# Fitting a minibinder to a bacterial SnoaL-like protein

How can a binder grip a surface that mixes small, nonpolar residues with charges of both signs? This site on a bacterial SnoaL-like domain-containing protein presents alanines, glycines and a phenylalanine among arginines and acidic side chains.

Target: MNTTVADEPVDVARRYVAAFNGGDVDAMAACFTDSGSILDGMAPHLWQGATAPRDWYSDVMAESEHLGATGYFVELAAPAHNAVTGDDAYVVLPATMSFDLRGRRMVQTGASLTFALHRRGPSWLIAGWAWTKGAPAEPAVT

Starting 65-residue binder: MPRLRRLTPEEREEVLAKLREYARRETSPDPRMRRLVARVFSRGLQKRLGADDITDEEVDAVVDE

Predicted complex (target, then binder):
Amino acid sequence: MNTTVADEPVDVARRYVAAFNGGDVDAMAACFTDSGSILDGMAPHLWQGATAPRDWYSDVMAESEHLGATGYFVELAAPAHNAVTGDDAYVVLPATMSFDLRGRRMVQTGASLTFALHRRGPSWLIAGWAWTKGAPAEPAVT
Amino acid sequence: MPRLRRLTPEEREEVLAKLREYARRETSPDPRMRRLVARVFSRGLQKRLGADDITDEEVDAVVDE
Repeated sequence: MNTTVADEPVDVARRYVAAFNGGDVDAMAACFTDSGSILDGMAPHLWQGATAPRDWYSDVMAESEHLGATGYFVELAAPAHNAVTGDDAYVVLPATMSFDLRGRRMVQTGASLTFALHRRGPSWLIAGWAWTKGAPAEPAVT
Repeated sequence: MPRLRRLTPEEREEVLAKLREYARRETSPDPRMRRLVARVFSRGLQKRLGADDITDEEVDAVVDE
């Protein structure tokens, strides 16, 4: 019998980050529940509701223009935590962020993304995530 | 319905280079998921350029290299 294999919670987190890395806010929003939450180090620090991932992404683009930063990229490591309890999941992924600033590639190490996910039928959706900042960004080693 | 353009040859080489880099960094143990995330990334890059040129089959070939 051929059945569709549902994504695991960690797979949804990876797909969300792939959408961010590709700059596709529609694909990002499709990973979210109808009303989610985002906690991030960028002001205003908390986005909530049906448009949370879109509002967050719009604010990222506005801040990047203000700072002169481009080419944001997030690389995820293997999960530090990956727990499922009934229809709820908690996934923590160590992260490295990089971006271009005035002709230099900058790298922030030691960050993490923490996801809360909720199962709706066969699918997991992001209920919220939080970015925990790592070390201050430094120029990449040449 | 809006029609998206094809990539220029230079744009195409740049997107493929970014896709190869992404594929090297993606650590999911599930090959199905590795292909899926690469397709999402590729579609996003092309959409940002206003284009729709590199196919999912081409993306899968890069991932499978």

All structures and binding changes here are computed rather than measured. Each candidate edits the incumbent, the best design so far. Residues belong to the binder unless marked as the target's.

## Leu36→Thr, Gly44→Leu, Leu45→Thr

Do these edits make a better or a worse binder?

Prediction: A far worse one, with no reliable pose. Gly44 grazes target Gly22 and Asp24, so leucine may crowd that spot, though either threonine could also hurt.

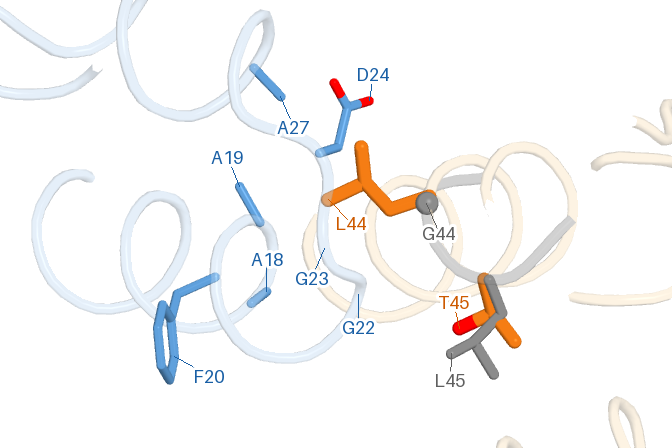
Gly44→Leu and Leu45→Thr overlaid on the earlier pose near target Gly22 and Asp24, with old side chains gray, new ones orange and target residues blue. These views use one predicted model apiece and draw its polar contacts as dashes; only those that persist from model to model count as bonds in the text.

## Glu21→Ala, Met33→Glu

How does this pair affect recognition of the target?

Prediction: Recognition suffers. Met33 rests against target Asp7 and Asp11. Glutamate gains a salt bridge to target Arg15, but repulsion from target Asp11 may outweigh it. Position 21 makes no lasting contact either way.

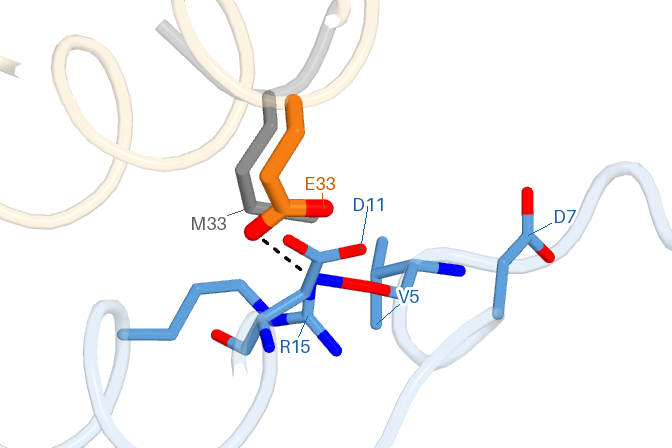
Met33→Glu beside target Asp7, Asp11 and Arg15.

## Arg25→Tyr, Gly44→His

Any binding benefit from these edits?

Prediction: None; they are a large liability, and the pose becomes uncertain. Tyrosine cannot reproduce Arg25's salt bridge to target Glu75, and histidine may be too bulky at position 44.

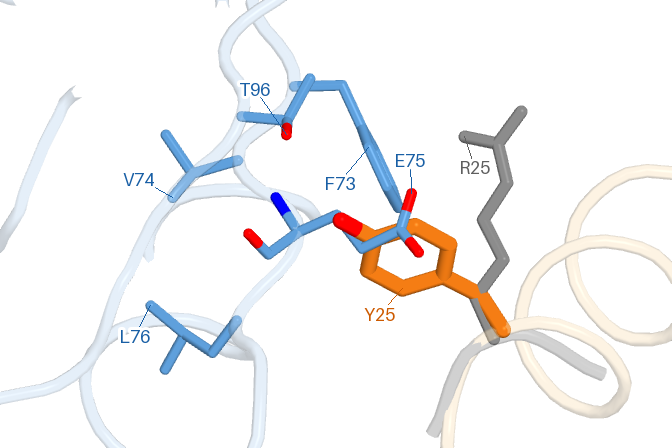
Arg25→Tyr overlaid on the earlier pose near target Phe73 and Glu75.

## Ser28→Asn, Phe41→Tyr, Gly44→Ala

What happens to binding with this trio?

Prediction: It probably deteriorates sharply, and no dependable pose emerges. Phe41 lies against target Asn21, Gly22 and Phe73, where an added hydroxyl might fit poorly, but its effect is not isolated.

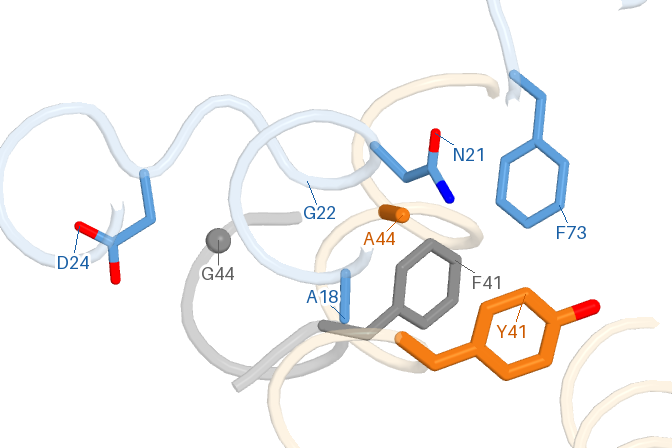
Phe41→Tyr and Gly44→Ala near target Asn21, Gly22 and Phe73.

## Arg25→Asn, Glu26→Leu, Val40→Ile, Gly44→Ala

How does this combination rate for binding?

Prediction: Harmful, most likely. Positions 25 and 26 lose their salt bridges to target Glu75 and Arg14. In a shifted pose, Leu26 meets target Asp11 and Ala44 meets target Asn21, while Tyr22 leaves target Asn21 and Phe73. Ile40 keeps valine's partners. New hydrogen bonds from the binder's loop apparently fail to compensate.

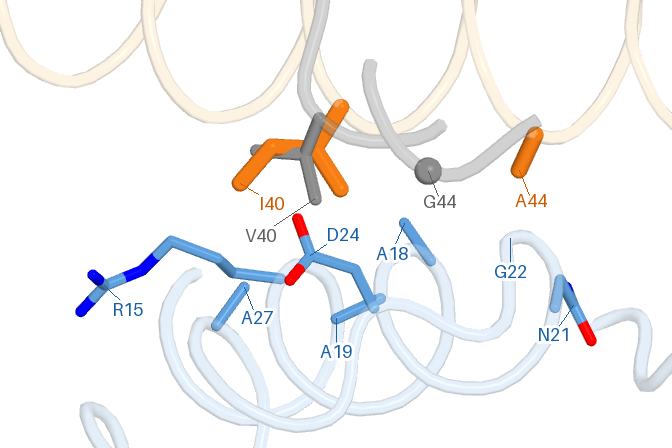
Val40→Ile and Gly44→Ala near target Arg15, Ala18, Ala19 and Asn21.

## Glu21→Arg, Met33→Ile, Leu36→Glu, Val40→Ile

Is this candidate a better or a worse binder?

Prediction: A better one, and it becomes the incumbent. Glu36 retains leucine's packing against target Arg15 and adds a salt bridge, a plausible source of the gain. Ile33 stays on target Asp11, Ile40 covers target Arg15, Ala18 and Ala19, and Arg21 has no stable partner. No edit can claim sole credit.

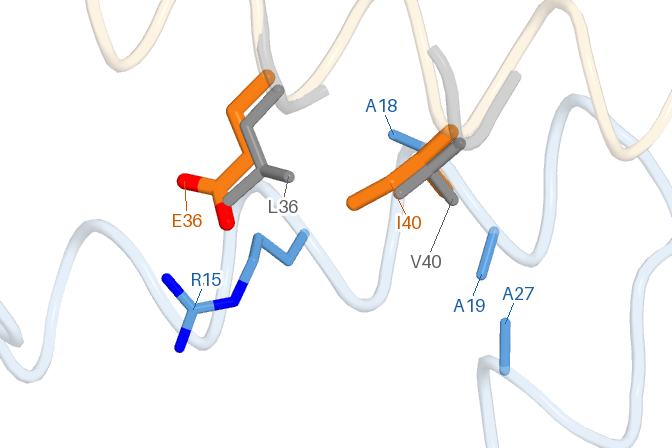
Val40→Ile and Leu36→Glu beside target Arg15, Ala18 and Ala19.

## Ile40→Val, Phe41→His, Lys47→Met

What do these edits do to recognition?

Prediction: It suffers greatly, leaving no trustworthy pose. Methionine cannot form Lys47's salt bridges to target Asp24 and Asp26, and histidine makes the ring at 41 more polar. Both seem likelier causes than restoring the original valine.

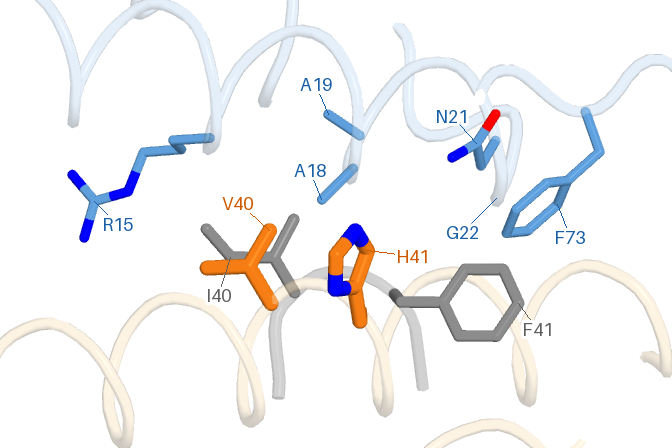
Ile40→Val and Phe41→His near target Ala18, Asn21 and Phe73.

## Glu36→Arg, Phe41→Ile, Gly44→Ala

Does binding gain anything here?

Prediction: No, it loses heavily, and the binder's placement is unclear. Arg36 would face target Arg15 with a like charge, while isoleucine may fail to cover the surface under Phe41's flat ring.

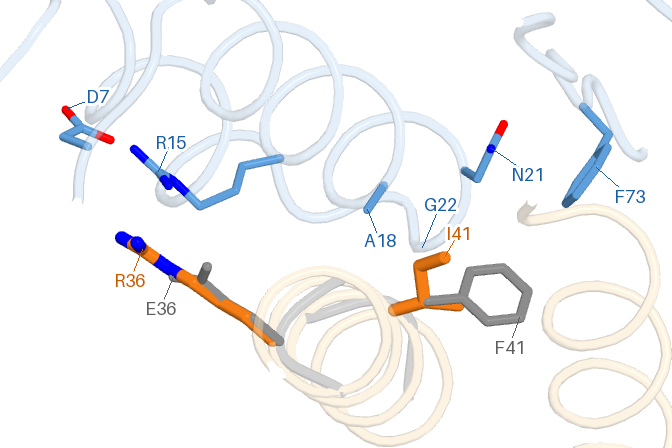
Phe41→Ile and Glu36→Arg overlaid on the earlier pose near target Arg15 and Phe73.

## Tyr22→Gln, Arg25→Lys, Phe41→Ser

How does binding respond to these replacements?

Prediction: It probably falls steeply. Gln22 still touches target Phe73 and hydrogen-bonds to target Asn21, while Ser41 bonds to the backbone of target Ala18. These polar links seem poor substitutes for aromatic packing. Lys25 also loses arginine's bridge to target Glu75, although Arg21 picks one up.

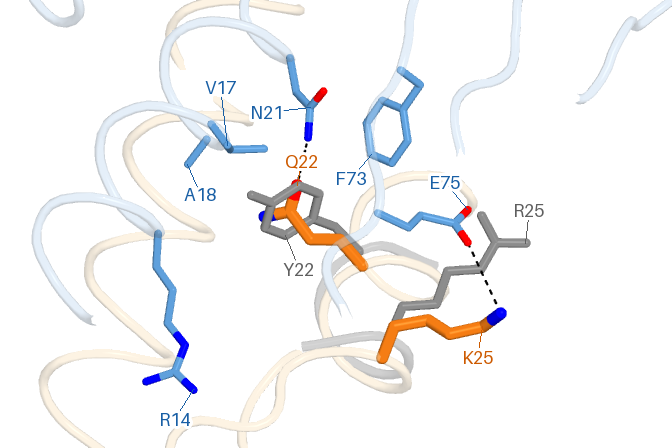
Tyr22→Gln and Arg25→Lys near target Asn21, Phe73 and Glu75.

## Tyr22→Ile, Ser28→Trp, Phe41→Glu, Arg48→Ser

What is the verdict on this set?

Prediction: Most likely very harmful, with no credible pose. The rings that meet target Asn21 and Phe73 disappear, as does the arginine against target Gly23, so lost packing is a reasonable suspect.

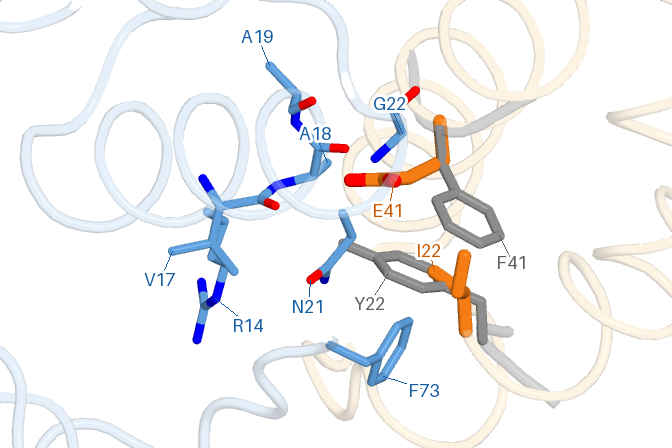
Phe41→Glu and Tyr22→Ile overlaid on the earlier pose near target Asn21 and Phe73.

## Ser28→Ala, Leu45→Val

Is the binder better or worse with this pair?

Prediction: Better, and both edits carry forward. Ala28 touches target Arg14 as serine does, and Val45 preserves the backbone hydrogen bond to target Gly22. The contacts do not explain the gain: Glu26 even loses its bridge to target Arg14, and Phe41 its contact with target Phe73.

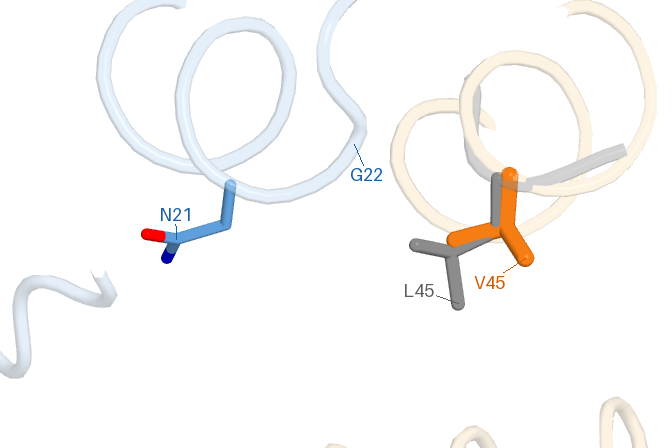
Leu45→Val beside target Asn21 and Gly22.

## Glu26→Leu, Ile33→Met

How does recognition fare with these edits?

Prediction: It suffers badly. Leu26 loses glutamate's faint contact with target Arg14, while Met33 remains on target Asp11. The pose shifts and Tyr22 slips off target Ala18 and Asn21, which may matter more than the local changes.

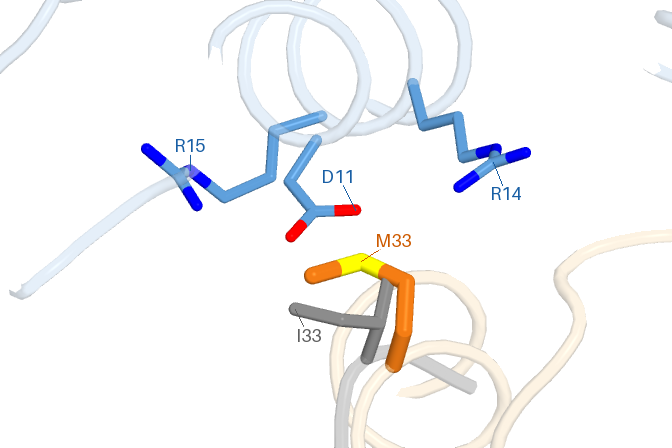
Ile33→Met beside target Asp11, Arg14 and Arg15.

## Arg32→Pro, Glu36→Asp, Phe41→Arg

Any advantage for binding in this trio?

Prediction: None; it is a major liability, and the pose is unresolved. Proline may disturb the second helix, the shorter aspartate may struggle to reach target Arg15, and Arg41 would bring charge to uncharged target Asn21 and Gly22.

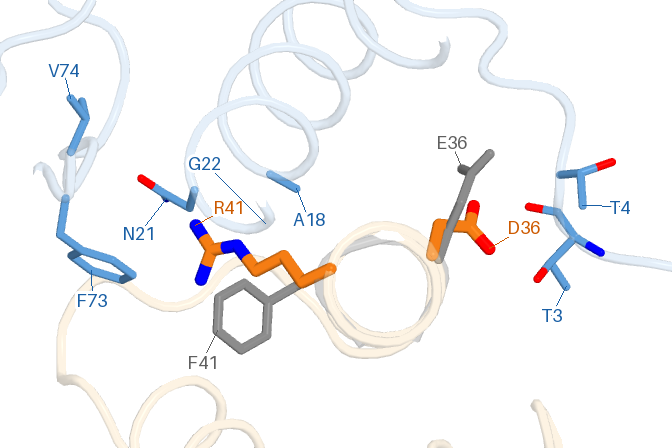
Phe41→Arg and Glu36→Asp overlaid on the earlier pose, with target Asn21, Gly22 and Phe73.

## Leu4→Arg, Leu16→Phe, Leu49→Phe

What becomes of binding when the binder carries these edits?

Prediction: It probably improves, making this the incumbent. None of these positions steadily touches the target before or after, so the effect is presumably indirect, perhaps through the binder's own packing. Lys18 and Arg21 now reach target Phe73, although Lys18 nears the like charge of target Arg105 and Arg25 releases target Glu75.

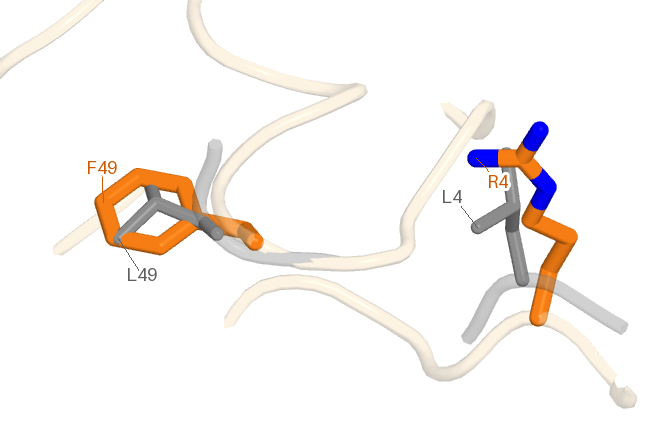
Leu4→Arg and Leu49→Phe, with the old binder overlaid on the new pose and no target residue close enough to draw.

## Thr27→Gly, Pro29→Asp, Ile40→Trp, Gly44→Ser

How should this candidate be rated?

Prediction: Strongly harmful, most likely, with no convincing pose. Tryptophan may be too large for Ile40's place against target Arg15, Ala18 and Ala19. Serine adds bulk at 44, and the loop edits could unsettle Thr27's backbone hydrogen bond to target Arg14.

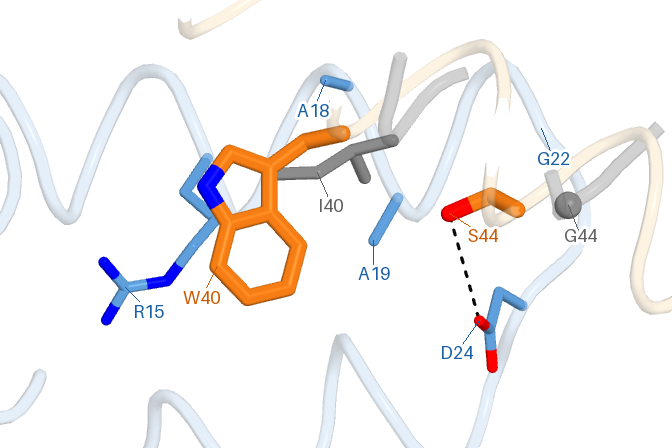
Ile40→Trp and Gly44→Ser near target Arg15, Ala18, Ala19 and Gly22.

## Pro29→Tyr, Arg32→Tyr, Phe41→His

Does a better or a worse binder result?

Prediction: A much worse one, whose position is uncertain. Pro29 and Arg32 only brush the target, so suspicion falls on replacing Phe41, which in the incumbent lies against target Asn21, Gly22 and Phe73.

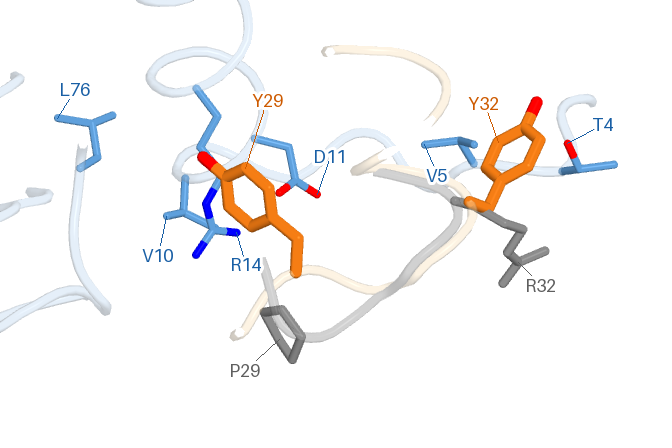
Pro29→Tyr and Arg32→Tyr overlaid on the earlier pose near target Thr4, Val5 and Arg14.

## What does this target want from a binder?

The best design, predicted to bind far better than the start, carries Leu4→Arg, Leu16→Phe, Glu21→Arg, Ser28→Ala, Met33→Ile, Leu36→Glu, Val40→Ile, Leu45→Val and Leu49→Phe.

Final binder: MPRRRRLTPEEREEVFAKLRRYARRETAPDPRIRREVARIFSRGVQKRFGADDITDEEVDAVVDE

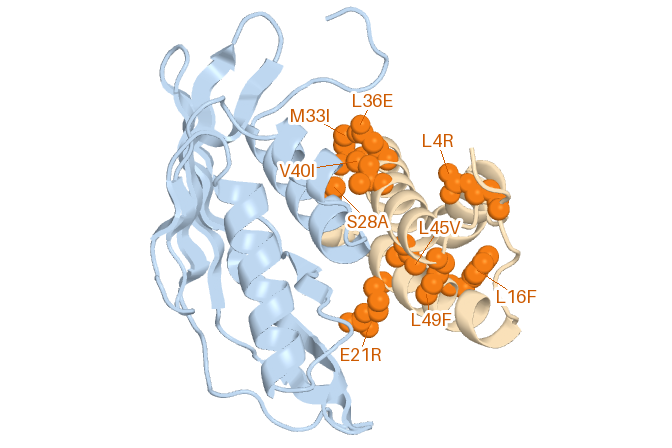
The final complex, with the target pale blue, the binder pale orange and side chains that differ from the start as orange spheres.

The predictions favor a nonpolar center. Branched Ile33, Val37 and Ile40 follow the target helix from its Asp11 to its Ala19, while aromatic Tyr22 and Phe41 meet target Asn21 and Phe73. Val45's backbone and Arg48 hydrogen-bond to the backbone of target Gly22.

Around that center they favor complementary charges: Glu36 for target Arg15, Lys47 for target Asp24 and Asp26, and Arg21 and Arg24 for target Glu75.

They disfavor an acid at 33, a positive charge at 36, a very large residue at 40, and every tested replacement of Phe41 or Gly44. Because the edits always come in groups, each of these preferences remains an inference.